# Fitting a minibinder to the helical face of a CARD protein

The surface this binder covered was almost entirely helical: a band of leucine, isoleucine, valine, methionine and phenylalanine side chains, bordered by acidic patches and scattered basic residues. It belonged to a CARD domain-containing protein from Candidatus Bathyarchaeota, and the sequence used here may be just one domain of it.

Target sequence: MAKSRRQLIRELAEELDIVDEMFDVLLEILEEKGLLNRDDFDRRLRERLNRLANLRSLREVAGEYEGKGD

The starting design, an 85-residue minibinder with three helices: SISEKELKELKKEKQKILEELEEEDEEDEENSSDAEALESLAEQMAAPIKRRYKLATTPEEKEEILRRGRIFFEKQSIVIEALQQ

Predicted complex (target, then binder):
């Protein structure tokens, strides 16, 4: 029996969640070792994601080279 | 499905990474070596995402992997910068 597209995407999300979980464990250990401040990490992440959103908007407006980007 | 086999492999890889992290904690003989090992491990955690992208067979899967992967790579970059300081 073939799986639906929705089910495939759900299973993919579960796989990617596991990768996120592995990285979260790394973050916890780094914090325990004093190598990372969690509030600073969260702030830097938000700043980076905001920049990514802005770059996407500029690329969508420019348009001409985006069609098949991976 | 492909997802179940890959999920089992990801869980095994997660366990292996956790064991490597625990080994670094228990062996506190080389502190500068610990930071370099943790940096290398952070860099390697992208490998499952890259493998899943290569195994993806539909554009929808590839798009989701790229969407989630961009977020992951920003997290990774912040950690690597912190460890290099």
């Amino acid at each position: 029996m073939a799986k639906s597209r929705r089910q495939l995407i759900r299973e993919l999300a579960e796989e990617l969640d596991i990768v996120d979980e592995m990285f979260d464990v790394l973050l916890e250990i780094l914090e325990e070792k004093g190598l990372l401040n969690r509030d600073d990490f969260d702030r830097r992440l938000r700043e980076r994601l905001n920049r990514l959103a802005n770059l996407r908007s500029l690329r969508e407006v420019a348009g001409e080279y985006e069609g098949k980007g991976d | 499905s492909i997802s179940e086999k890959e999920l089992k492999e990801l869980k095994k890889e997660k366990q292996k990474i956790l064991e490597e992290l625990e080994e670094e904690d228990e062996e506190d003989e080389e502190n500068s070596s610990d930071a370099e090992a943790l940096e290398s491990l952070a860099e390697q955690m992208a490998a499952p995402i890259k493998r899943r992208y290569k195994l993806a067979t539909t554009p929808e899967e590839k798009e989701e992997i790229l969407r989630r992967g961009r977020i992951f790579f920003e997290k990774q970059s912040i950690v690597i910068e912190a460890l290099q300081q």

All structures here were computer models, and every effect on binding was predicted from them rather than measured. In each trial, a script chose mutations and applied them to the incumbent, the best design so far. Mutations were always in the binder, and target residues are marked as such.

## The start of helix 3

Trial 1 combined E61->Y and E64->Y. The variant's predicted grip on the target was far looser than before, so the starting design stayed the incumbent. Both glutamates had rested against the target's L12, and with the tyrosines the binder could not be placed reliably. The aromatic rings may have been too bulky for that spot, though neither could be blamed individually.

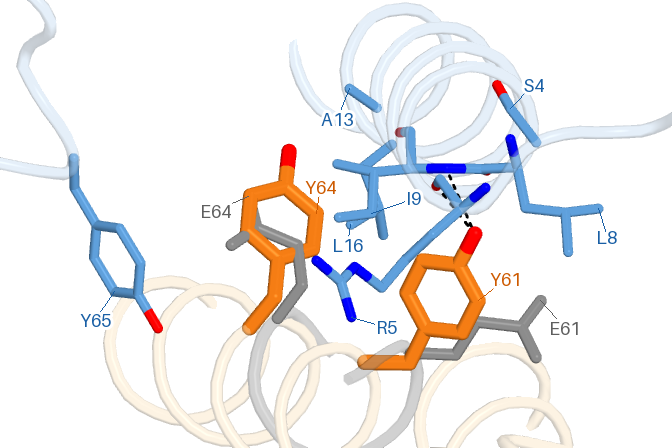
E61->Y and E64->Y, with old side chains in gray, new ones in orange, and target residues including R5, L8, I9 and L16 in blue. Each close-up shows one of several predicted models, with close polar atoms joined by dashes; the text goes by what most predictions agree on, which may be fewer bonds.

Trial 2 paired T58->E with E61->Y. The computed binding outcome, compared with the incumbent, was a large loss. T58 sat in a loop with no lasting target contact, while E61 lay on the target's L12. No dependable arrangement emerged for the variant. The recurrence of Y61 made it a suspect, but it was never tested alone.

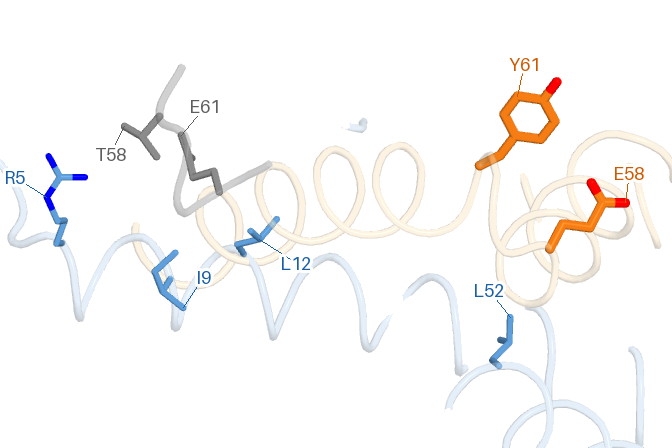
T58->E and E61->Y, overlaid on the earlier pose, with target residues R5, I9, L12 and L52.

## The hydrophobic center and its acidic border

Trial 3 made A42->V and K75->N. Binding after these mutations was predicted to be much weaker. A42 in helix 2 had only grazed the target's F23 and L26, whereas K75 in helix 3 had lain against the target's F23, F41 and L45. Lysine has a long hydrocarbon stem that can cover such groups, and the short, polar asparagine probably could not. The variant's placement was too uncertain to check this.

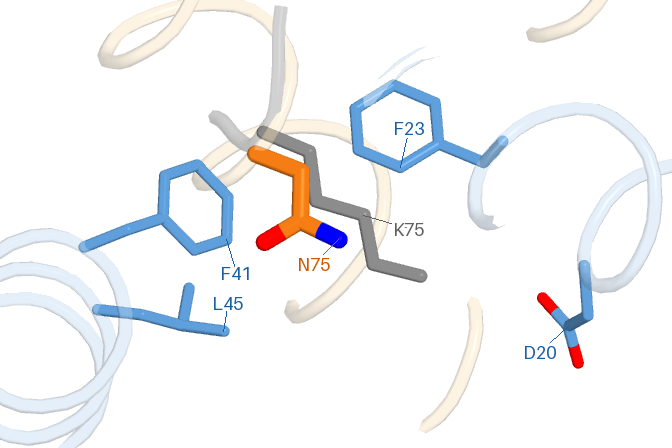
K75->N beside target residues D20, F23, F41 and L45.

Trial 4 introduced L38->I and I71->V. Modelled binding of the target deteriorated sharply. L38 in helix 2 had nestled among the target's L26, L30 and K33, and I71 in helix 3 had brushed the target's L45 and L49. Both swaps looked conservative, yet no trustworthy complex resulted. Isoleucine branches nearer the backbone than leucine, and valine is shorter than isoleucine, so shape may have mattered as much as greasiness.

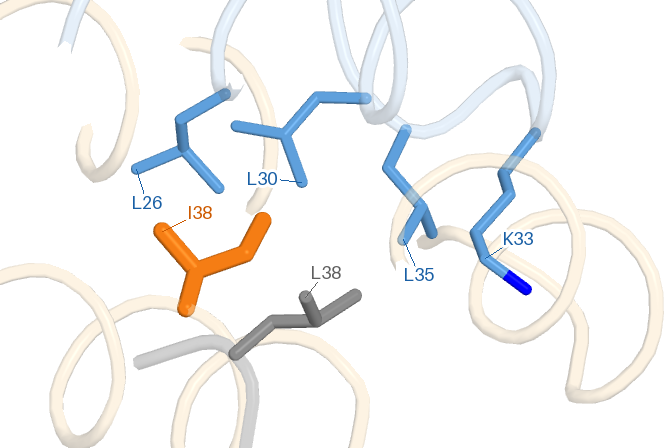
L38->I, overlaid on the earlier pose, with target residues L26, L30, K33 and L35.

Trial 5 tested R52->A with R68->M. This variant's expected grip was looser than the incumbent's. R52 in helix 2 had leaned on the target's L12 and formed a salt bridge, a pairing of opposite charges, with its E15; alanine hardly reached that leucine. In helix 3, methionine preserved the contact of R68 with the target's L16 but gave up bridges to its D17 and D20. Elsewhere, the binder's R67 replaced R70 as the positive charge close to the target's R56. Lost charge pairing along the acidic border was the likeliest explanation.

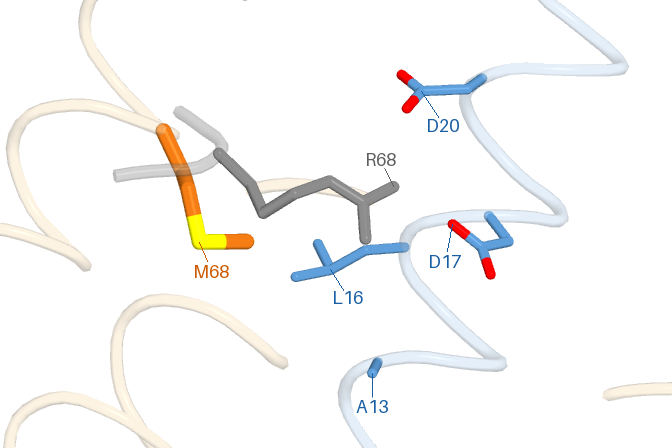
R68->M beside target residues A13, L16, D17 and D20.

## Helix 1, its following loop and helix 3

Trial 6 brought together K14->Q and Q76->G. Against the incumbent, the predicted outcome was a heavy loss of binding. K14 in helix 1 had touched the target's M22, and Q76 in helix 3 its F23. The new contacts could not be established. Glycine removes the side chain and tends to destabilize a helix, which offered one plausible cause.

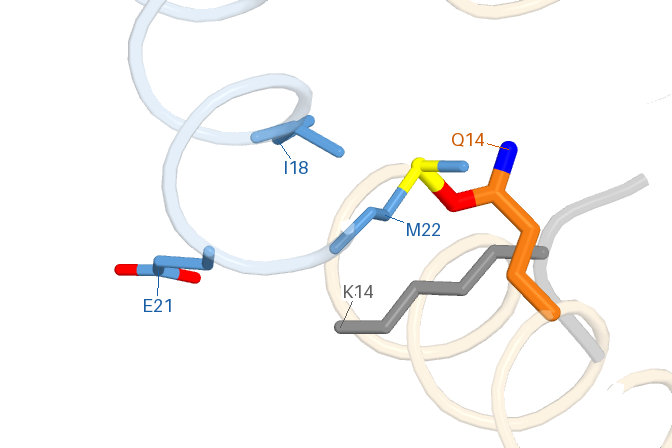
K14->Q beside target residues I18, E21 and M22.

Trial 7 made L21->F and E61->I. Computed binding afterward was weaker. In the loop after helix 1, L21 had sat against the target's L26 and I29, but phenylalanine found no steady partner. Position 61 moved from the target's L12 to its L8 and I9 as the binder shifted, and the binder's E74 lost touch with the target's L52. The new hydrophobic contacts apparently did not repay those given up.

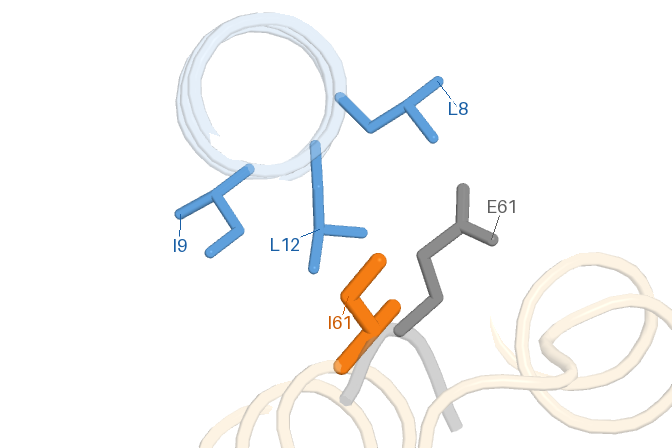
E61->I beside target residues L8, I9 and L12.

Trial 8 combined L7->K and L66->N. Predicted binding deteriorated greatly. L7 in helix 1 had rested on the target's E15, while L66 in helix 3 had no regular target contact. A lysine might in principle pair with that glutamate, but there was no reliable complex to show it. Replacing leucines with polar residues could also have unsettled the binder's own fold.

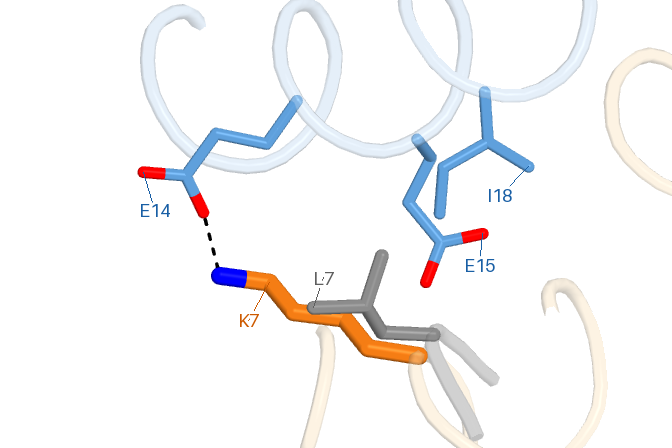
L7->K beside target residues E14, E15 and I18.

Trial 9 paired E6->K with Q76->A. The modelled grip was much looser than before. E6 in helix 1 had made no consistent contact, Q76 had met the target's F23, and the variant's position was left in doubt. Alanine suits helices, so the common thread with the earlier glycine may have been lost coverage of that aromatic ring, although the charge reversal could have contributed.

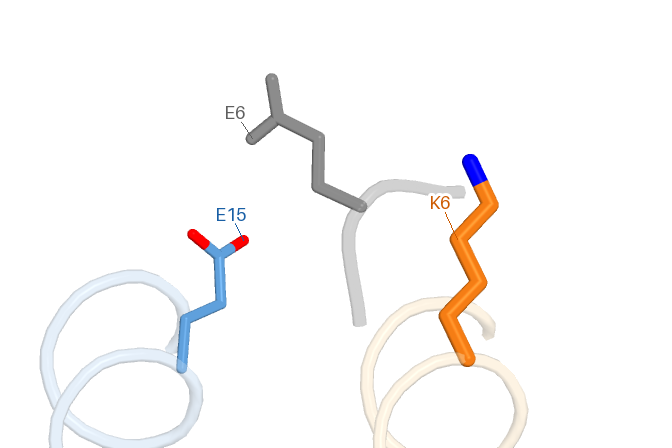
E6->K, overlaid on the earlier pose, with target residue E15.

## Around the target's R48 and aromatic rings

Trial 10 introduced P48->M and I78->E. Relative to the incumbent, the computed result was a major loss of binding. P48 in helix 2 had no stable contact, but I78 in helix 3 had been tucked among the target's F41, R44, L45 and R48. The variant had no convincing bound position. Despite the nearby arginines, glutamate probably fitted poorly where a hydrophobic side chain had covered phenylalanine and leucine.

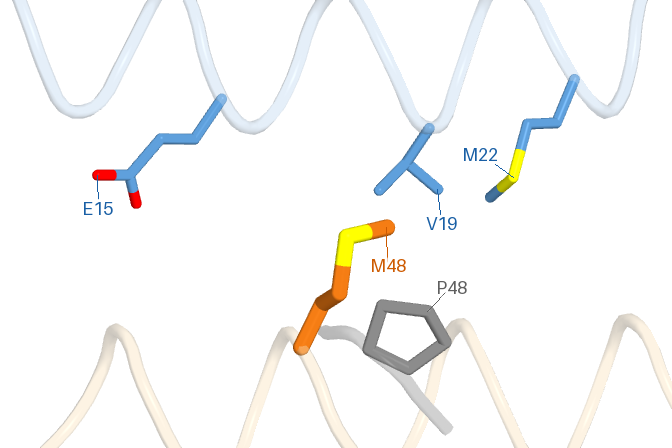
P48->M, overlaid on the earlier pose, with target residues E15, V19 and M22.

Trial 11 tested E6->K with S77->Q. Binding was predicted to be far weaker. Position 6 lacked a steady target partner both before and after. S77 in helix 3 had hydrogen-bonded to the target's R48, which glutamine merely skimmed. The longer side chain may have lacked the geometry for that bond, though an indirect effect of K6 could not be excluded.

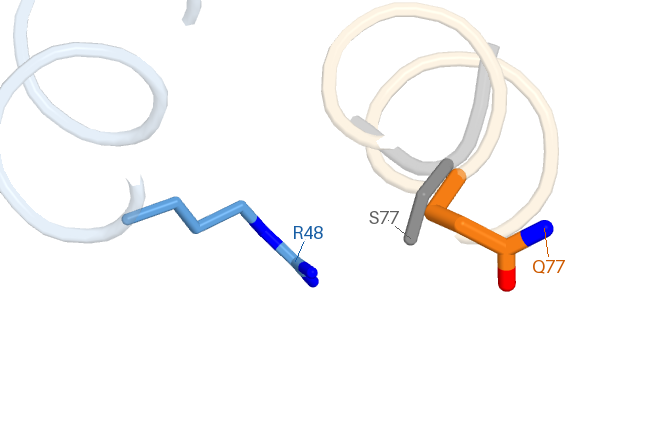
S77->Q beside target residue R48.

Trial 12 made E60->L and F72->Y, both in helix 3. Expected binding deteriorated severely. E60 had lain against the target's R5 and formed a salt bridge with it, and F72 had pressed on the target's V19 and F23. The variant could not be positioned with confidence. Leucine cannot make that bridge, and tyrosine would add a hydroxyl to a greasy site, so either might have been costly.

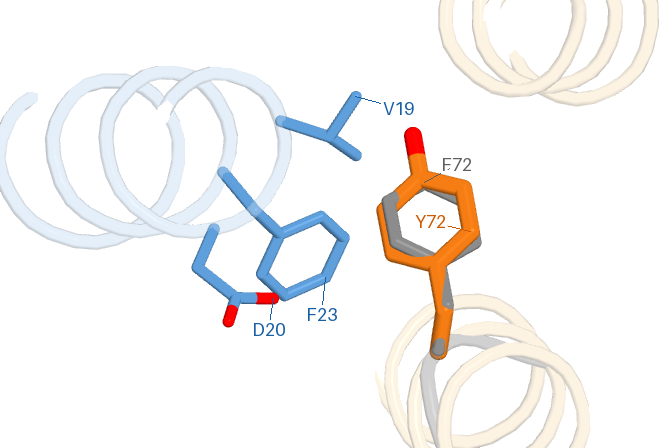
F72->Y beside target residues V19, D20 and F23.

Trial 13 combined E64->L and K75->Q. The variant's computed hold on the target was far looser. E64 had touched the target's L12, and K75 its F23, F41 and L45; what replaced those contacts remained unresolved. As in trial 3, an amide stood in for lysine, again suggesting, without isolating it, a role for the long hydrocarbon stem.

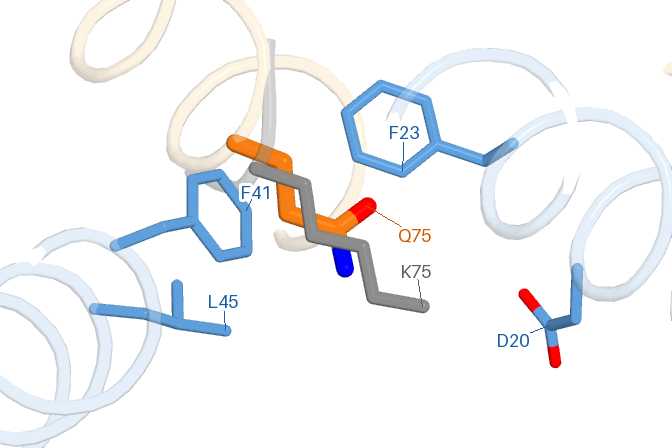
K75->Q beside target residues D20, F23, F41 and L45.

## The amino terminus and the side formed by helices 1 and 2

Trial 14 paired I2->L with L66->H. The predicted binding outcome was a large loss against the incumbent, which was still the starting design. Neither position, one in the opening loop and one in helix 3, held a steady target contact before or after, although the binder shifted. The contacts did not explain this result. As in trial 8, losing L66 might have disturbed the binder internally.

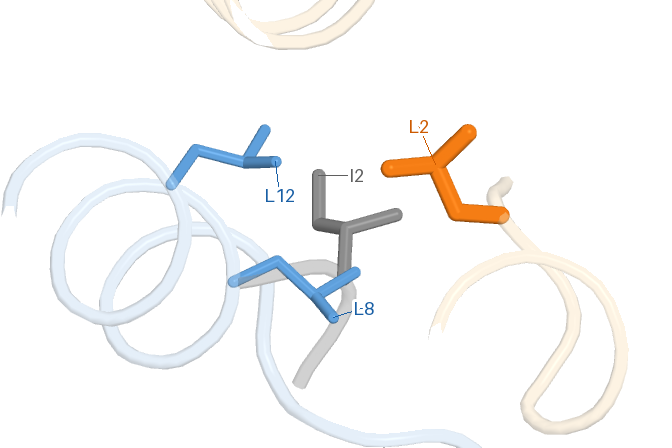
I2->L, with the old binder overlaid on the new pose, near target residues L8 and L12.

Trial 15 introduced K14->R and L18->A, both in helix 1. Binding afterward was predicted to be stronger, and the variant became the incumbent. K14 had touched the target's M22 and L18 its V25, yet neither replacement kept a regular contact. The binder shifted, and its R70 no longer sat close to the target's like-charged R56. Releasing helix 1 may have let the rest settle more favorably, but the mutations' separate contributions were unknown.

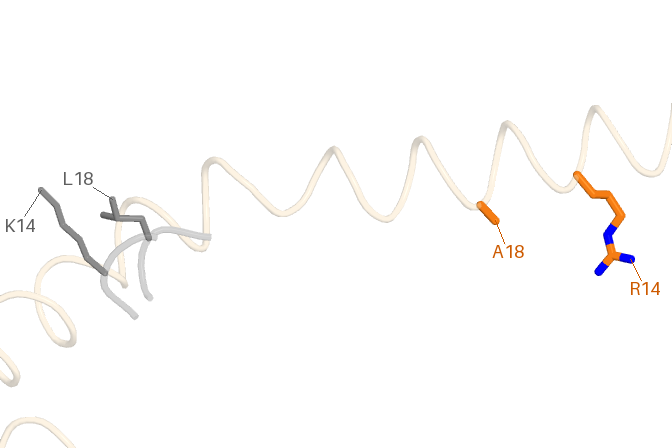
K14->R and L18->A, with the old binder overlaid on the new pose and no target residue near enough to draw.

Trial 16 added D34->A and P48->L, both in helix 2, to that incumbent. Modelled binding improved, and both mutations were kept. In the incumbent's shifted position, D34 had formed a salt bridge with the target's K33, and P48 had met its V19. Now A34 lightly brushed the target's L26 and L30, while L48 lay against its E15 and L16.

The binder moved again. Its L38 gained the target's F23, and its L41 gained the target's M22 and F23. In exchange, L38 left the target's L30, and the binder's M45 left the target's M22 and F23. Replacing proline, which interrupts helical hydrogen bonding, may have helped helix 2 reseat along the hydrophobic band. That remained an inference, since A34 arrived with it, and trial 10 had also removed the proline, with a different replacement and partner mutation.

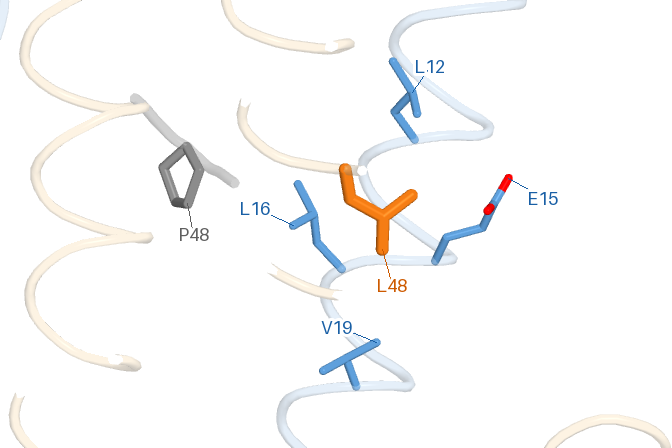
P48->L, with the old binder overlaid on the new pose, beside target residues L12, E15, L16 and V19.

## The whole interface

The best design overall carried K14->R, L18->A, D34->A and P48->L. Its predicted binding was far better than the starting design's, and its interface was modelled with confidence.

Final sequence: SISEKELKELKKERQKIAEELEEEDEEDEENSSAAEALESLAEQMAALIKRRYKLATTPEEKEEILRRGRIFFEKQSIVIEALQQ

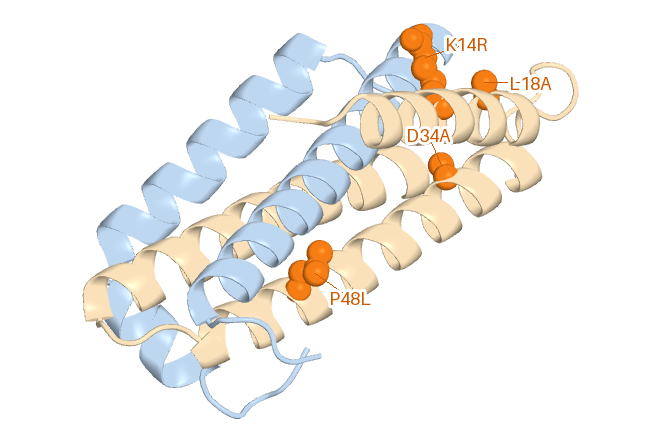
The final complex, with the target in pale blue, the binder in pale orange and side chains that differ from the start as orange spheres.

The predictions favored a binder that covered the target's hydrophobic band with helices 2 and 3. On helix 2, the aliphatic and methionine side chains of L38, L41, M45, L48 and I49 spanned the target's L16, V19, M22, F23 and L26. On helix 3, aromatic F72, long-stemmed K75 and branched I78 and V79 gathered around the target's F23, F41 and L45.

At the edges, the favored design matched charges: the binder's R68 met the target's D17 and D20, its E61 met the target's R5, and its E74, E81 and small, hydrogen-bonding S77 met the target's R48. Direct contacts from binder positions 14 and 18, and the salt bridge from position 34, appeared dispensable.

Because mutations came in pairs, the warnings were tentative. The predictions argued against tyrosine at binder positions 61 or 72, amides at 75, very small residues at 76, glutamate at 78, polar replacements for L66, and removing R52 and R68 together. They favored a proline-free, hydrophobic face on helix 2, with the side chains of helix 3 left intact.